Researcher: The target is the Fumarylacetoacetase-like C-terminal domain-containing protein from Actinomycetes, and the binder is a 64-residue minibinder.
Target sequence: MIFTKFVTSIAGPSGDIVLPSANVDWEVELVAVIGRAATGVRREDAWGHVAGLSVGQDISEREVQRRGQPAQFSLAKSYPGFGPVGPYLVTLDEAGDPGDLALRCTVNGEVMQDGNTSSMVFPIPELIAYLSAVCTLLPGDLIFTGTPPGVGMGRKPPRYLAPGDVMETTIEGLGTMRHRLISPSE
Starting binder sequence: LRLRLDVDPADGTLTLTLRDPDGDDDDDDDDDAEEVTVPMSKSEEAARAFERALERLRRRARRR

Folding the sequences together gives this model.
């Protein structure tokens, strides 16, 4: 299933994120940054279209995400600040093996996600081939490639981001993002 | 290549920076840094700007 984050949700690698509710969740994701236009690209040619890799957060409001039948995820992922990316764009010659990178998300120093890109359902070349068969991918496009286990909704008991929380998002070789969650209007 | 990536949500722009912060040119001048800012909108204009930014920064990196 493919979802969009509206461009107005994209944010830099640090700063404050306003919590619209008590049901906001983290999702560390490897981000592929498109560097060359892609239409109908074969899987074996896909990497030639990637400018580099970065760290992403696919922040999600879990009540909105589950609304409707069938559910529509894009709005839940598109609040302002819900698409952090950075702190670097790392080209493929320096990014290590994209299929074997550790991913980590911490909240207030507590590890919430601790995974590896080797466990992702869809490798980046497969995503590019699939997406480019449907639409044109343009230089500058960001592909958030999925998240490991450990999202707050899946924890027992479920846990969500709260005002004052500090979230750090790390992918091996790509750096660390750091965000503070805050209340609205303050 | 390892480019610093920043986003300005208010302006709708993305900035890529090629700079060696470990460089020993802390007092010479700020011209050692190379940064390019591009729009984030999904358009052919923004796409061409991003492409040109990468080419410019790659060429600068090779001279180092």
């Amino acid at each position: 299933m493919i979802f969009t984050k509206f461009v107005t949700s994209i944010a830099g690698p640090s700063g404050d994120i306003v919590l619209p509710s008590a049901n906001v969740d983290w999702e560390v994701e490897l981000v592929a940054v498109i560097g060359r236009a892609a239409t109908g690209v074969r899987r074996e040619d896909a990497w030639g279209h990637v400018a580099g890799l970065s760290v992403g957060q696919d922040i999600s409001e879990r009540e909105v995400q589950r609304r409707g039948q069938p559910a529509q995820f894009s709005l839940a992922k598109s609040y302002p600040g819900f698409g952090p990316v950075g702190p670097y764009l790392v080209t493929l010659d320096e990014a290590g093996d994209p299929g074997d990178l550790a991913l980590r998300c911490t909240v207030n120093g507590e590890v919430m996600q601790d995974g590896n890109t080797s466990s992702m359902v869809f490798p980046i070349p497969e995503l590019i081939a699939y997406l480019s068969a449907v639409c044109t991918l343009l230089p500058g496009d960001l592909i958030f490639t999925g998240t490991p286990p450990g999202v707050g909704m899946g924890r027992k008991p479920p846990r969500y981001l709260a005002p004052g929380d500090v979230m750090e998002t790390t992918i091996e070789g790509l750096g660390t993002m750091r965000h503070r969650l805050i209340s609205p209007s303050e | 290549l390892r480019l610093r990536l920043d986003v300005d949500p208010a302006d709708g722009t993305l900035t890529l920076t090629l700079r060696d912060p470990d460089g020993d040119d802390d007092d010479d001048d700020d011209d050692d840094a190379e940064e390019v800012t591009v729009p984030m909108s999904k358009s052919e204009e923004a796409a061409r700007a991003f492409e040109r930014a990468l080419e410019r920064l790659r060429r600068r990196a090779r001279r180092r």
How does the starting design sit?

Modeller: Its first strand runs along the target's Val85 to Thr91 stretch. Binder Leu1, Leu3 and Leu5 make backbone hydrogen bonds there, and Leu5 also packs against Val85, Tyr88 and Leu89. Further along, Val7 meets target Ile10, Ala11 and Gly12. A helix supplies Ala47, Phe50 and Glu51, which lie against a patch around Pro139, with Phe50 also reaching Val33 and Gly140. In a loop, Lys42 forms a salt bridge with target Asp141. A calculated interface score, not a laboratory test, stands behind every effect on binding described here, and the structures are computed too.

Researcher: The first step makes two swaps: leucine 5 to isoleucine in the strand, and alanine 47 to glycine on the helix. What happens?

Modeller: The pair is predicted to improve binding, so it becomes the working design. Ile5 keeps its backbone bond to Pro87 and its packing on Tyr88 and Leu89, trading Val85 for Gly86. Gly47 loses most of alanine's contact with Leu138 and Pro139, while Lys42 now packs on Leu138 and Asp141. Perhaps the smaller residue 47 lets the loop settle closer, but the two swaps aren't separated.

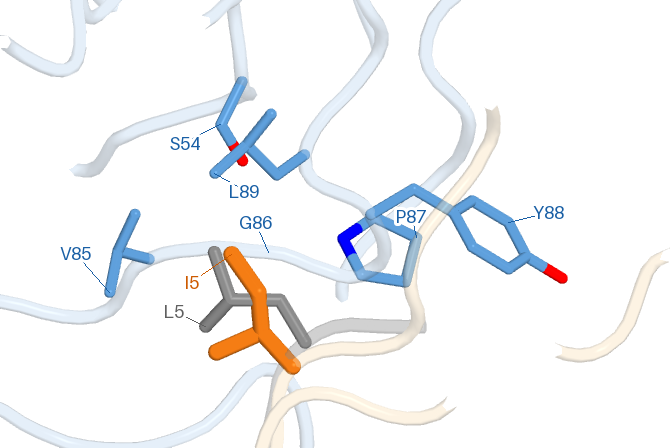
Leucine 5 to isoleucine, with the old side chain in gray, the new one in orange and target residues including Gly86, Tyr88 and Leu89 in blue. Here and below, any dashes link polar atoms that lie close in one sampled model; the description keeps to bonds found in a majority of the models.

Researcher: Next, isoleucine 5 to lysine, together with proline 9 to glutamate in a loop?

Modeller: This is far inferior by the score, and the working design stays. The model can't settle on how the variant docks, so there are no new contacts to read. Ile5 had been packed on Gly86, Tyr88 and Leu89, and a charged lysine probably suits that greasy spot poorly. Pro9 only grazed Ile10, so its share is unclear.

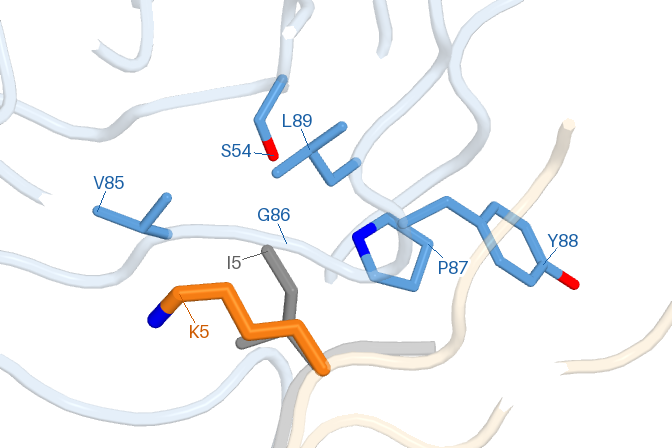
Isoleucine 5 to lysine, near target residues Gly86, Tyr88 and Leu89.

Researcher: What about arginine 4 to glutamine in the strand, with phenylalanine 50 to asparagine on the helix?

Modeller: Binding is predicted to weaken greatly, and the swaps are dropped. Again no dependable docked arrangement emerges. Arg4 packed on Tyr88, and Phe50 on Val33, Pro139 and Gly140. Asparagine is small and polar, so it likely can't replace the ring's broad contact, though the glutamine may contribute too.

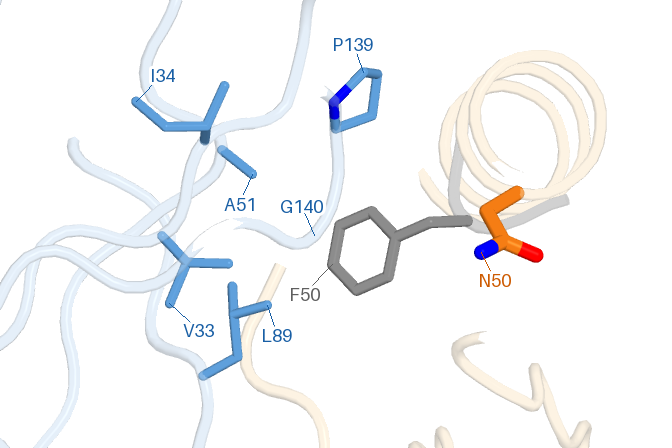
Phenylalanine 50 to asparagine, with the variant laid onto the earlier design's pose, near target residues Val33, Pro139 and Gly140.

Researcher: Now arginine 2 to asparagine at the start of the strand, and leucine 16 to isoleucine in the second strand?

Modeller: The double variant is expected to be a much weaker binder, so the working design is unchanged. In that design Arg2 packs on Val90, pairs its charge with Glu94, and hydrogen-bonds through its side chain to the backbone of Gly173. Asparagine is shorter and uncharged, which probably costs the Glu94 pairing. Leu16 merely brushed Leu89. The variant's own pose is too uncertain to check either point.

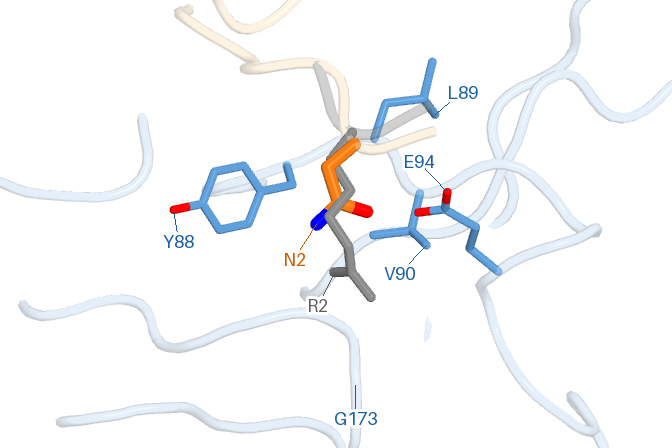
Arginine 2 to asparagine, near target residues Val90, Glu94 and Gly173.

Researcher: And leucine 1 to glutamine with isoleucine 5 to serine?

Modeller: That is predicted to impair binding severely, and it isn't kept. Leu1 packs on Thr91 and makes backbone bonds to Thr91 and Glu94; Ile5 fills the spot by Tyr88 and Leu89. Both replacements are polar, and serine is also small, so lost greasy contact is a likely cause. With no trustworthy pose, the two can't be told apart.

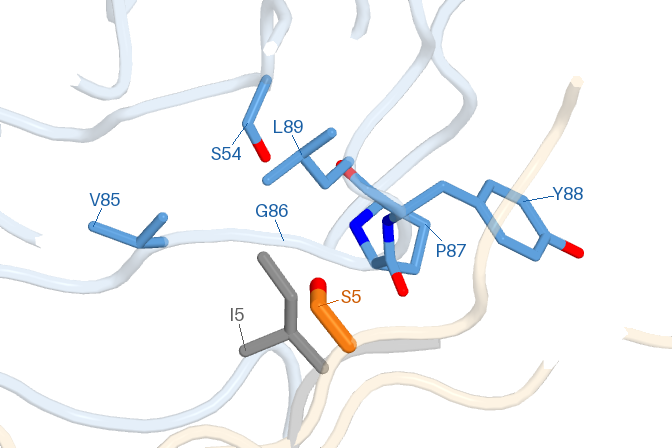
Isoleucine 5 to serine, near target residues Gly86, Tyr88 and Leu89.

Researcher: Suppose arginine 2 becomes valine and glycine 47 becomes threonine?

Modeller: By the score this is inferior by a wide margin, so both positions stay as they were. Valine could still offer a greasy surface to Val90, but it has no charge for Glu94, and that may be what matters. Gly47 only skimmed Pro139, and the effect of a bulkier threonine there can't be isolated. The modelled placement is again unreliable.

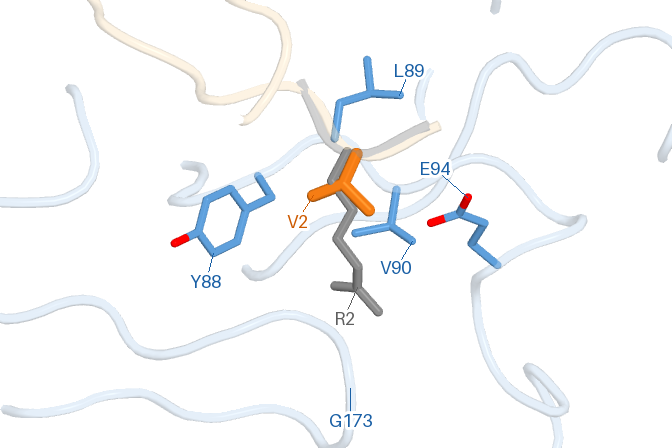
Arginine 2 to valine, near target residues Val90, Glu94 and Gly173.

Researcher: Arginine 2 to histidine, then, alongside isoleucine 5 to lysine?

Modeller: Binding is predicted to weaken sharply, and the working design holds. Histidine is shorter than arginine and often uncharged, so it is probably a poor stand-in beside Glu94. Lysine 5 again puts a charge where Ile5 packed on Tyr88 and Leu89. Either could be responsible, and the model offers no firm pose to decide between them.

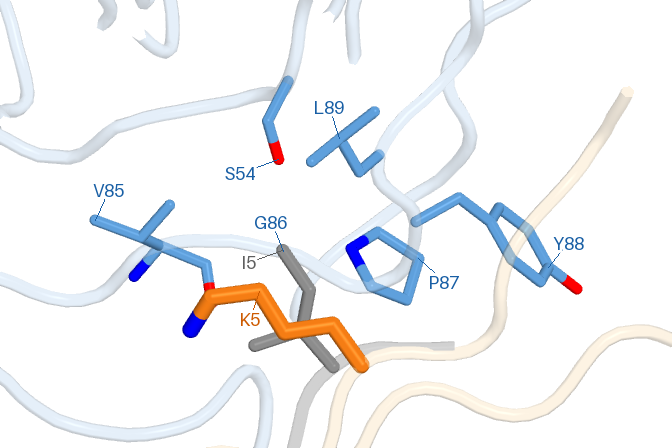
Isoleucine 5 to lysine, tried here with arginine 2 to histidine, near target residues Gly86, Tyr88 and Leu89.

Researcher: How about arginine 2 to glycine, with phenylalanine 50 to leucine?

Modeller: The result is expected to be a far weaker binder and is set aside. Glycine removes the whole side chain that reached Val90, Glu94 and Gly173, which is the likelier loss to explain. Leucine stays greasy but lacks the aromatic ring that lay against Val33, Pro139 and Gly140. The docking is too uncertain to divide the blame.

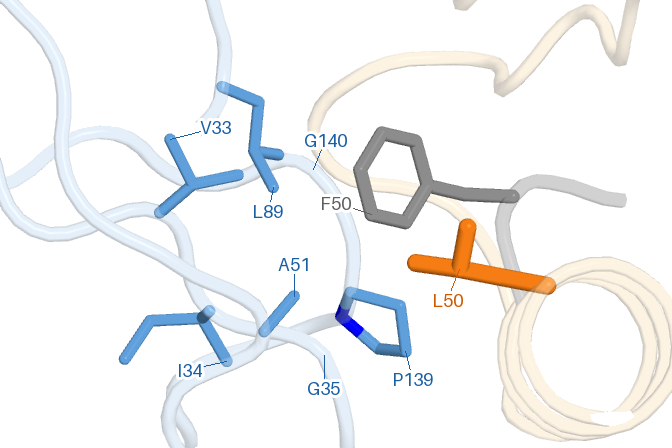
Phenylalanine 50 to leucine, near target residues Val33, Pro139 and Gly140.

Researcher: This step swaps glycine 12 to arginine in the second strand and lysine 42 to histidine in the loop. The glycine had no steady contact with the target, did it?

Modeller: It had none. The pair is superior by the score and becomes the new working design. Arg12 now packs on target Thr8. His42 keeps the side-chain bond to the backbone of Thr136 and the packing on Leu138, but exchanges lysine's salt bridge with Asp141 for a hydrogen bond. The added Thr8 contact may help, though the swaps came together.

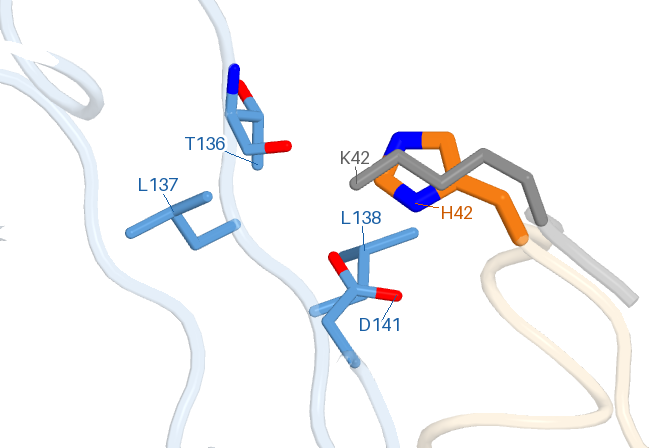
Lysine 42 to histidine, near target residues Thr136, Leu138 and Asp141.

Researcher: With those two carried forward, what do leucine 1 to asparagine and glutamate 51 to tryptophan do?

Modeller: They are predicted to impair binding heavily, so neither is adopted. Asn1 keeps the backbone bonds to Thr91 and Glu94 but loses leucine's packing on Thr91, perhaps because it is smaller and polar. Trp51 still packs on Pro139, as Glu51 did. These modest changes don't account for so large a drop.

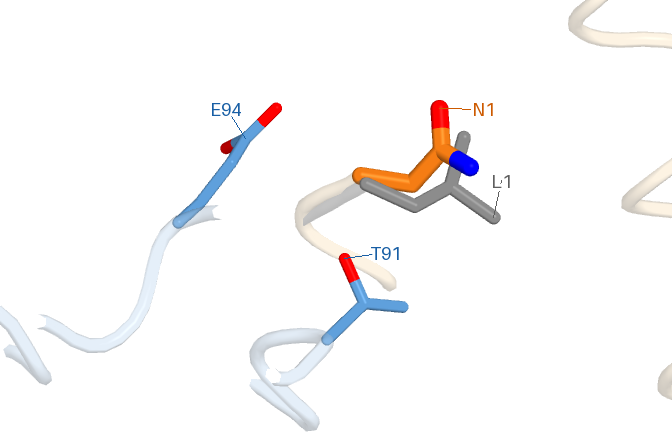
Leucine 1 to asparagine, near target residues Thr91 and Glu94.

Researcher: Leucine 3 to phenylalanine and leucine 16 to phenylalanine would put two rings near Leu89. Does that pay?

Modeller: The double swap is far inferior by the score, and the working design remains. Both rings do pack on Leu89, and Phe3 keeps its backbone bond there. Yet Leu1 loses its packing on Thr91, and His42 its bond to Thr136. The extra bulk may disturb the neighbouring contacts, so more touching in one place isn't a gain overall.

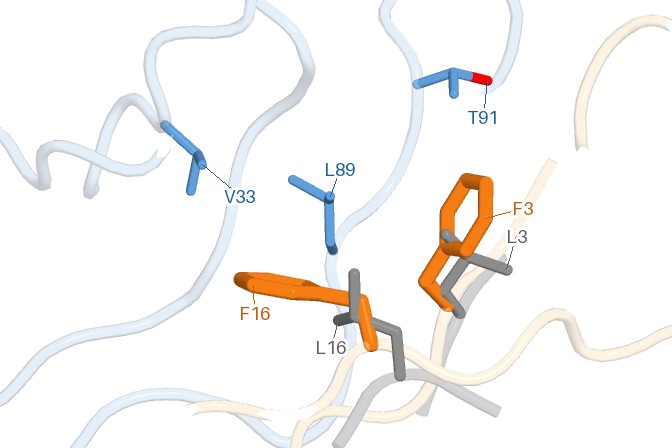
Leucine 3 to phenylalanine and leucine 16 to phenylalanine, near target residues Val33, Leu89 and Thr91.

Researcher: What of arginine 4 to lysine with valine 7 to isoleucine?

Modeller: Predicted binding is about the same, so the working design isn't replaced. Lys4 still packs on Tyr88, and Ile7 still packs on Ile10, Ala11 and Gly12. Both swaps keep the character of the original, one positive and one greasy, which probably explains the tie.

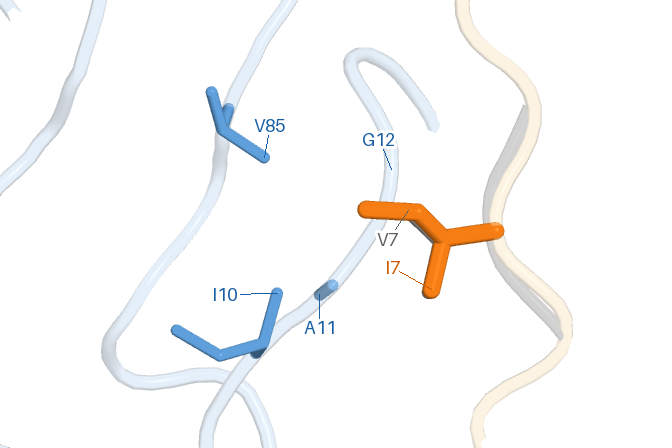
Valine 7 to isoleucine, near target residues Ile10, Ala11 and Gly12.

Researcher: Then arginine 19 to valine in a loop, plus methionine 40 to leucine?

Modeller: By the score there is no real difference, and the swaps aren't carried on. Arg19 had both packed on Tyr88 and hydrogen-bonded to it; Val19 keeps only the packing. Leu40 rests on Ile10 just as Met40 did. The lost hydrogen bond seems to matter little here, unless the leucine offsets it.

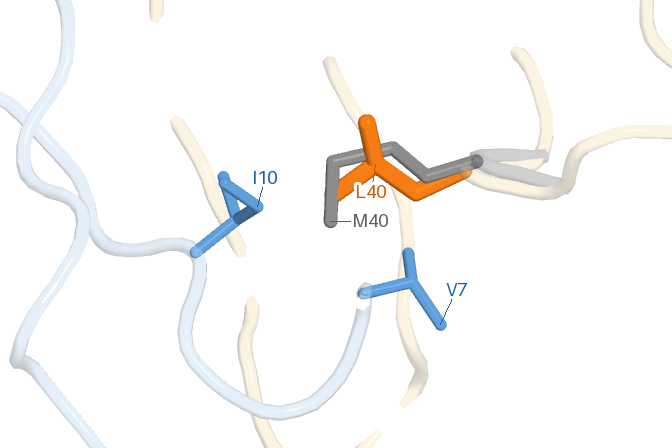
Methionine 40 to leucine, near target residues Val7 and Ile10.

Researcher: Leucine 1 to methionine, with glutamate 55 to arginine on the helix?

Modeller: This variant is expected to bind about as well as the working design, which stays in place. Met1 retains the packing on Thr91 and every backbone bond, likely because it is also greasy and of similar size. Residue 55 has no steady contact with the target before or after.

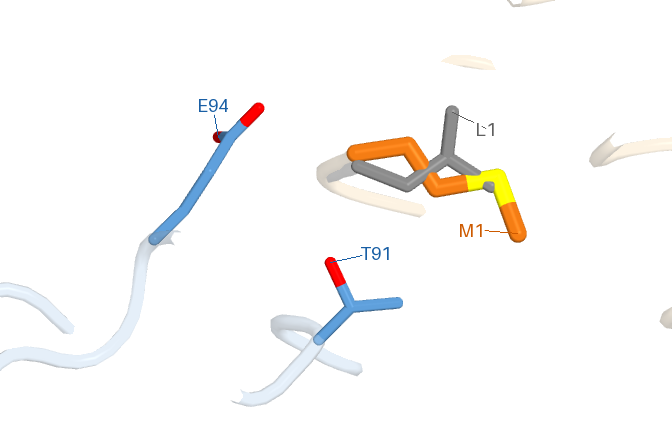
Leucine 1 to methionine, near target residues Thr91 and Glu94.

Researcher: Arginine 12 to serine and histidine 42 to leucine?

Modeller: Together they are predicted to weaken binding greatly, so Arg12 and His42 stay. Ser12 no longer reaches Thr8. Leu42 loses the bonds to Thr136 and Asp141 and the packing on Leu138, leaving a faint touch on Asp141. A greasy side chain can't hydrogen-bond, which probably accounts for part of the loss.

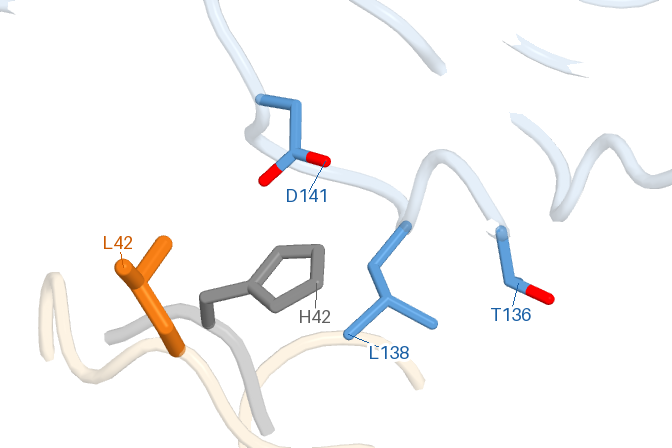
Histidine 42 to leucine, near target residues Thr136, Leu138 and Asp141.

Researcher: And arginine 4 to isoleucine with phenylalanine 50 to methionine?

Modeller: Binding is predicted to suffer badly, and the working design stands. Ile4 still packs on Tyr88, and Leu16 gains contact with Leu89. Met50 holds Pro139 and Gly140 but gives up Val33. Methionine is greasy but not aromatic, so the missing ring is a plausible cause, though losing the charge at position 4 could also count.

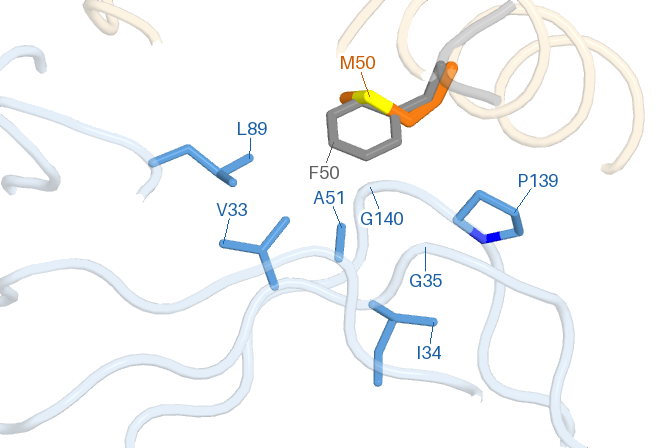
Phenylalanine 50 to methionine, near target residues Val33, Pro139 and Gly140.

Researcher: So which design comes out best overall?

Modeller: The one carrying isoleucine 5, arginine 12, histidine 42 and glycine 47. It is superior to the starting design by the score, and its modelled interface is confident.
Final binder sequence: LRLRIDVDPADRTLTLTLRDPDGDDDDDDDDDAEEVTVPMSHSEEAGRAFERALERLRRRARRR

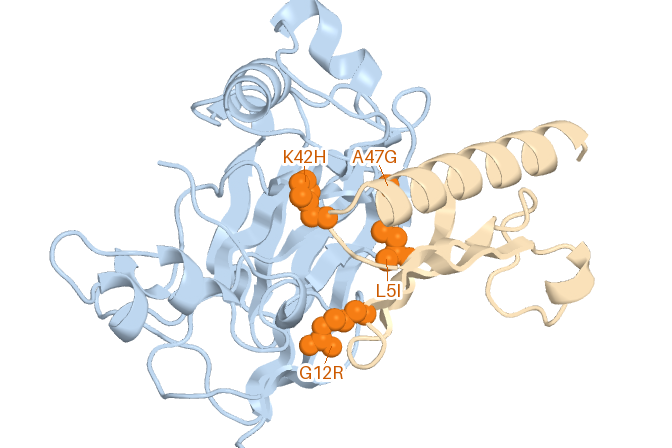
The whole final complex, with the target in pale blue, the binder in pale orange and the side chains that differ from the start as orange spheres.

Researcher: What does this target want from a binder?

Modeller: The predictions favor a first strand with greasy residues at its contact points. Position 5 wants leucine or isoleucine beside Tyr88 and Leu89; lysine and serine there came with large losses. Position 1 accepts leucine or methionine against Thr91, while glutamine and asparagine appeared only in much weaker variants. Position 7 tolerates valine or isoleucine near Ile10.

Position 2 favors arginine, long and positively charged, near Glu94 and Gly173. Asparagine, valine, histidine and glycine all fared badly, though always with a partner swap. On the helix, position 50 favors phenylalanine against Val33, Pro139 and Gly140; asparagine, leucine and methionine each came with a steep drop, so greasiness alone may not suffice.

At position 42, a side chain able to hydrogen-bond suits Thr136 and Asp141: lysine and histidine both serve, while leucine looks poor. Arginine 12 may add a useful contact with Thr8. What to avoid is polar or charged residues at position 5, loss of the arginine at 2 or the ring at 50, and extra bulk at 3 and 16 together. Since every step paired its swaps, each of these lessons remains a likelihood.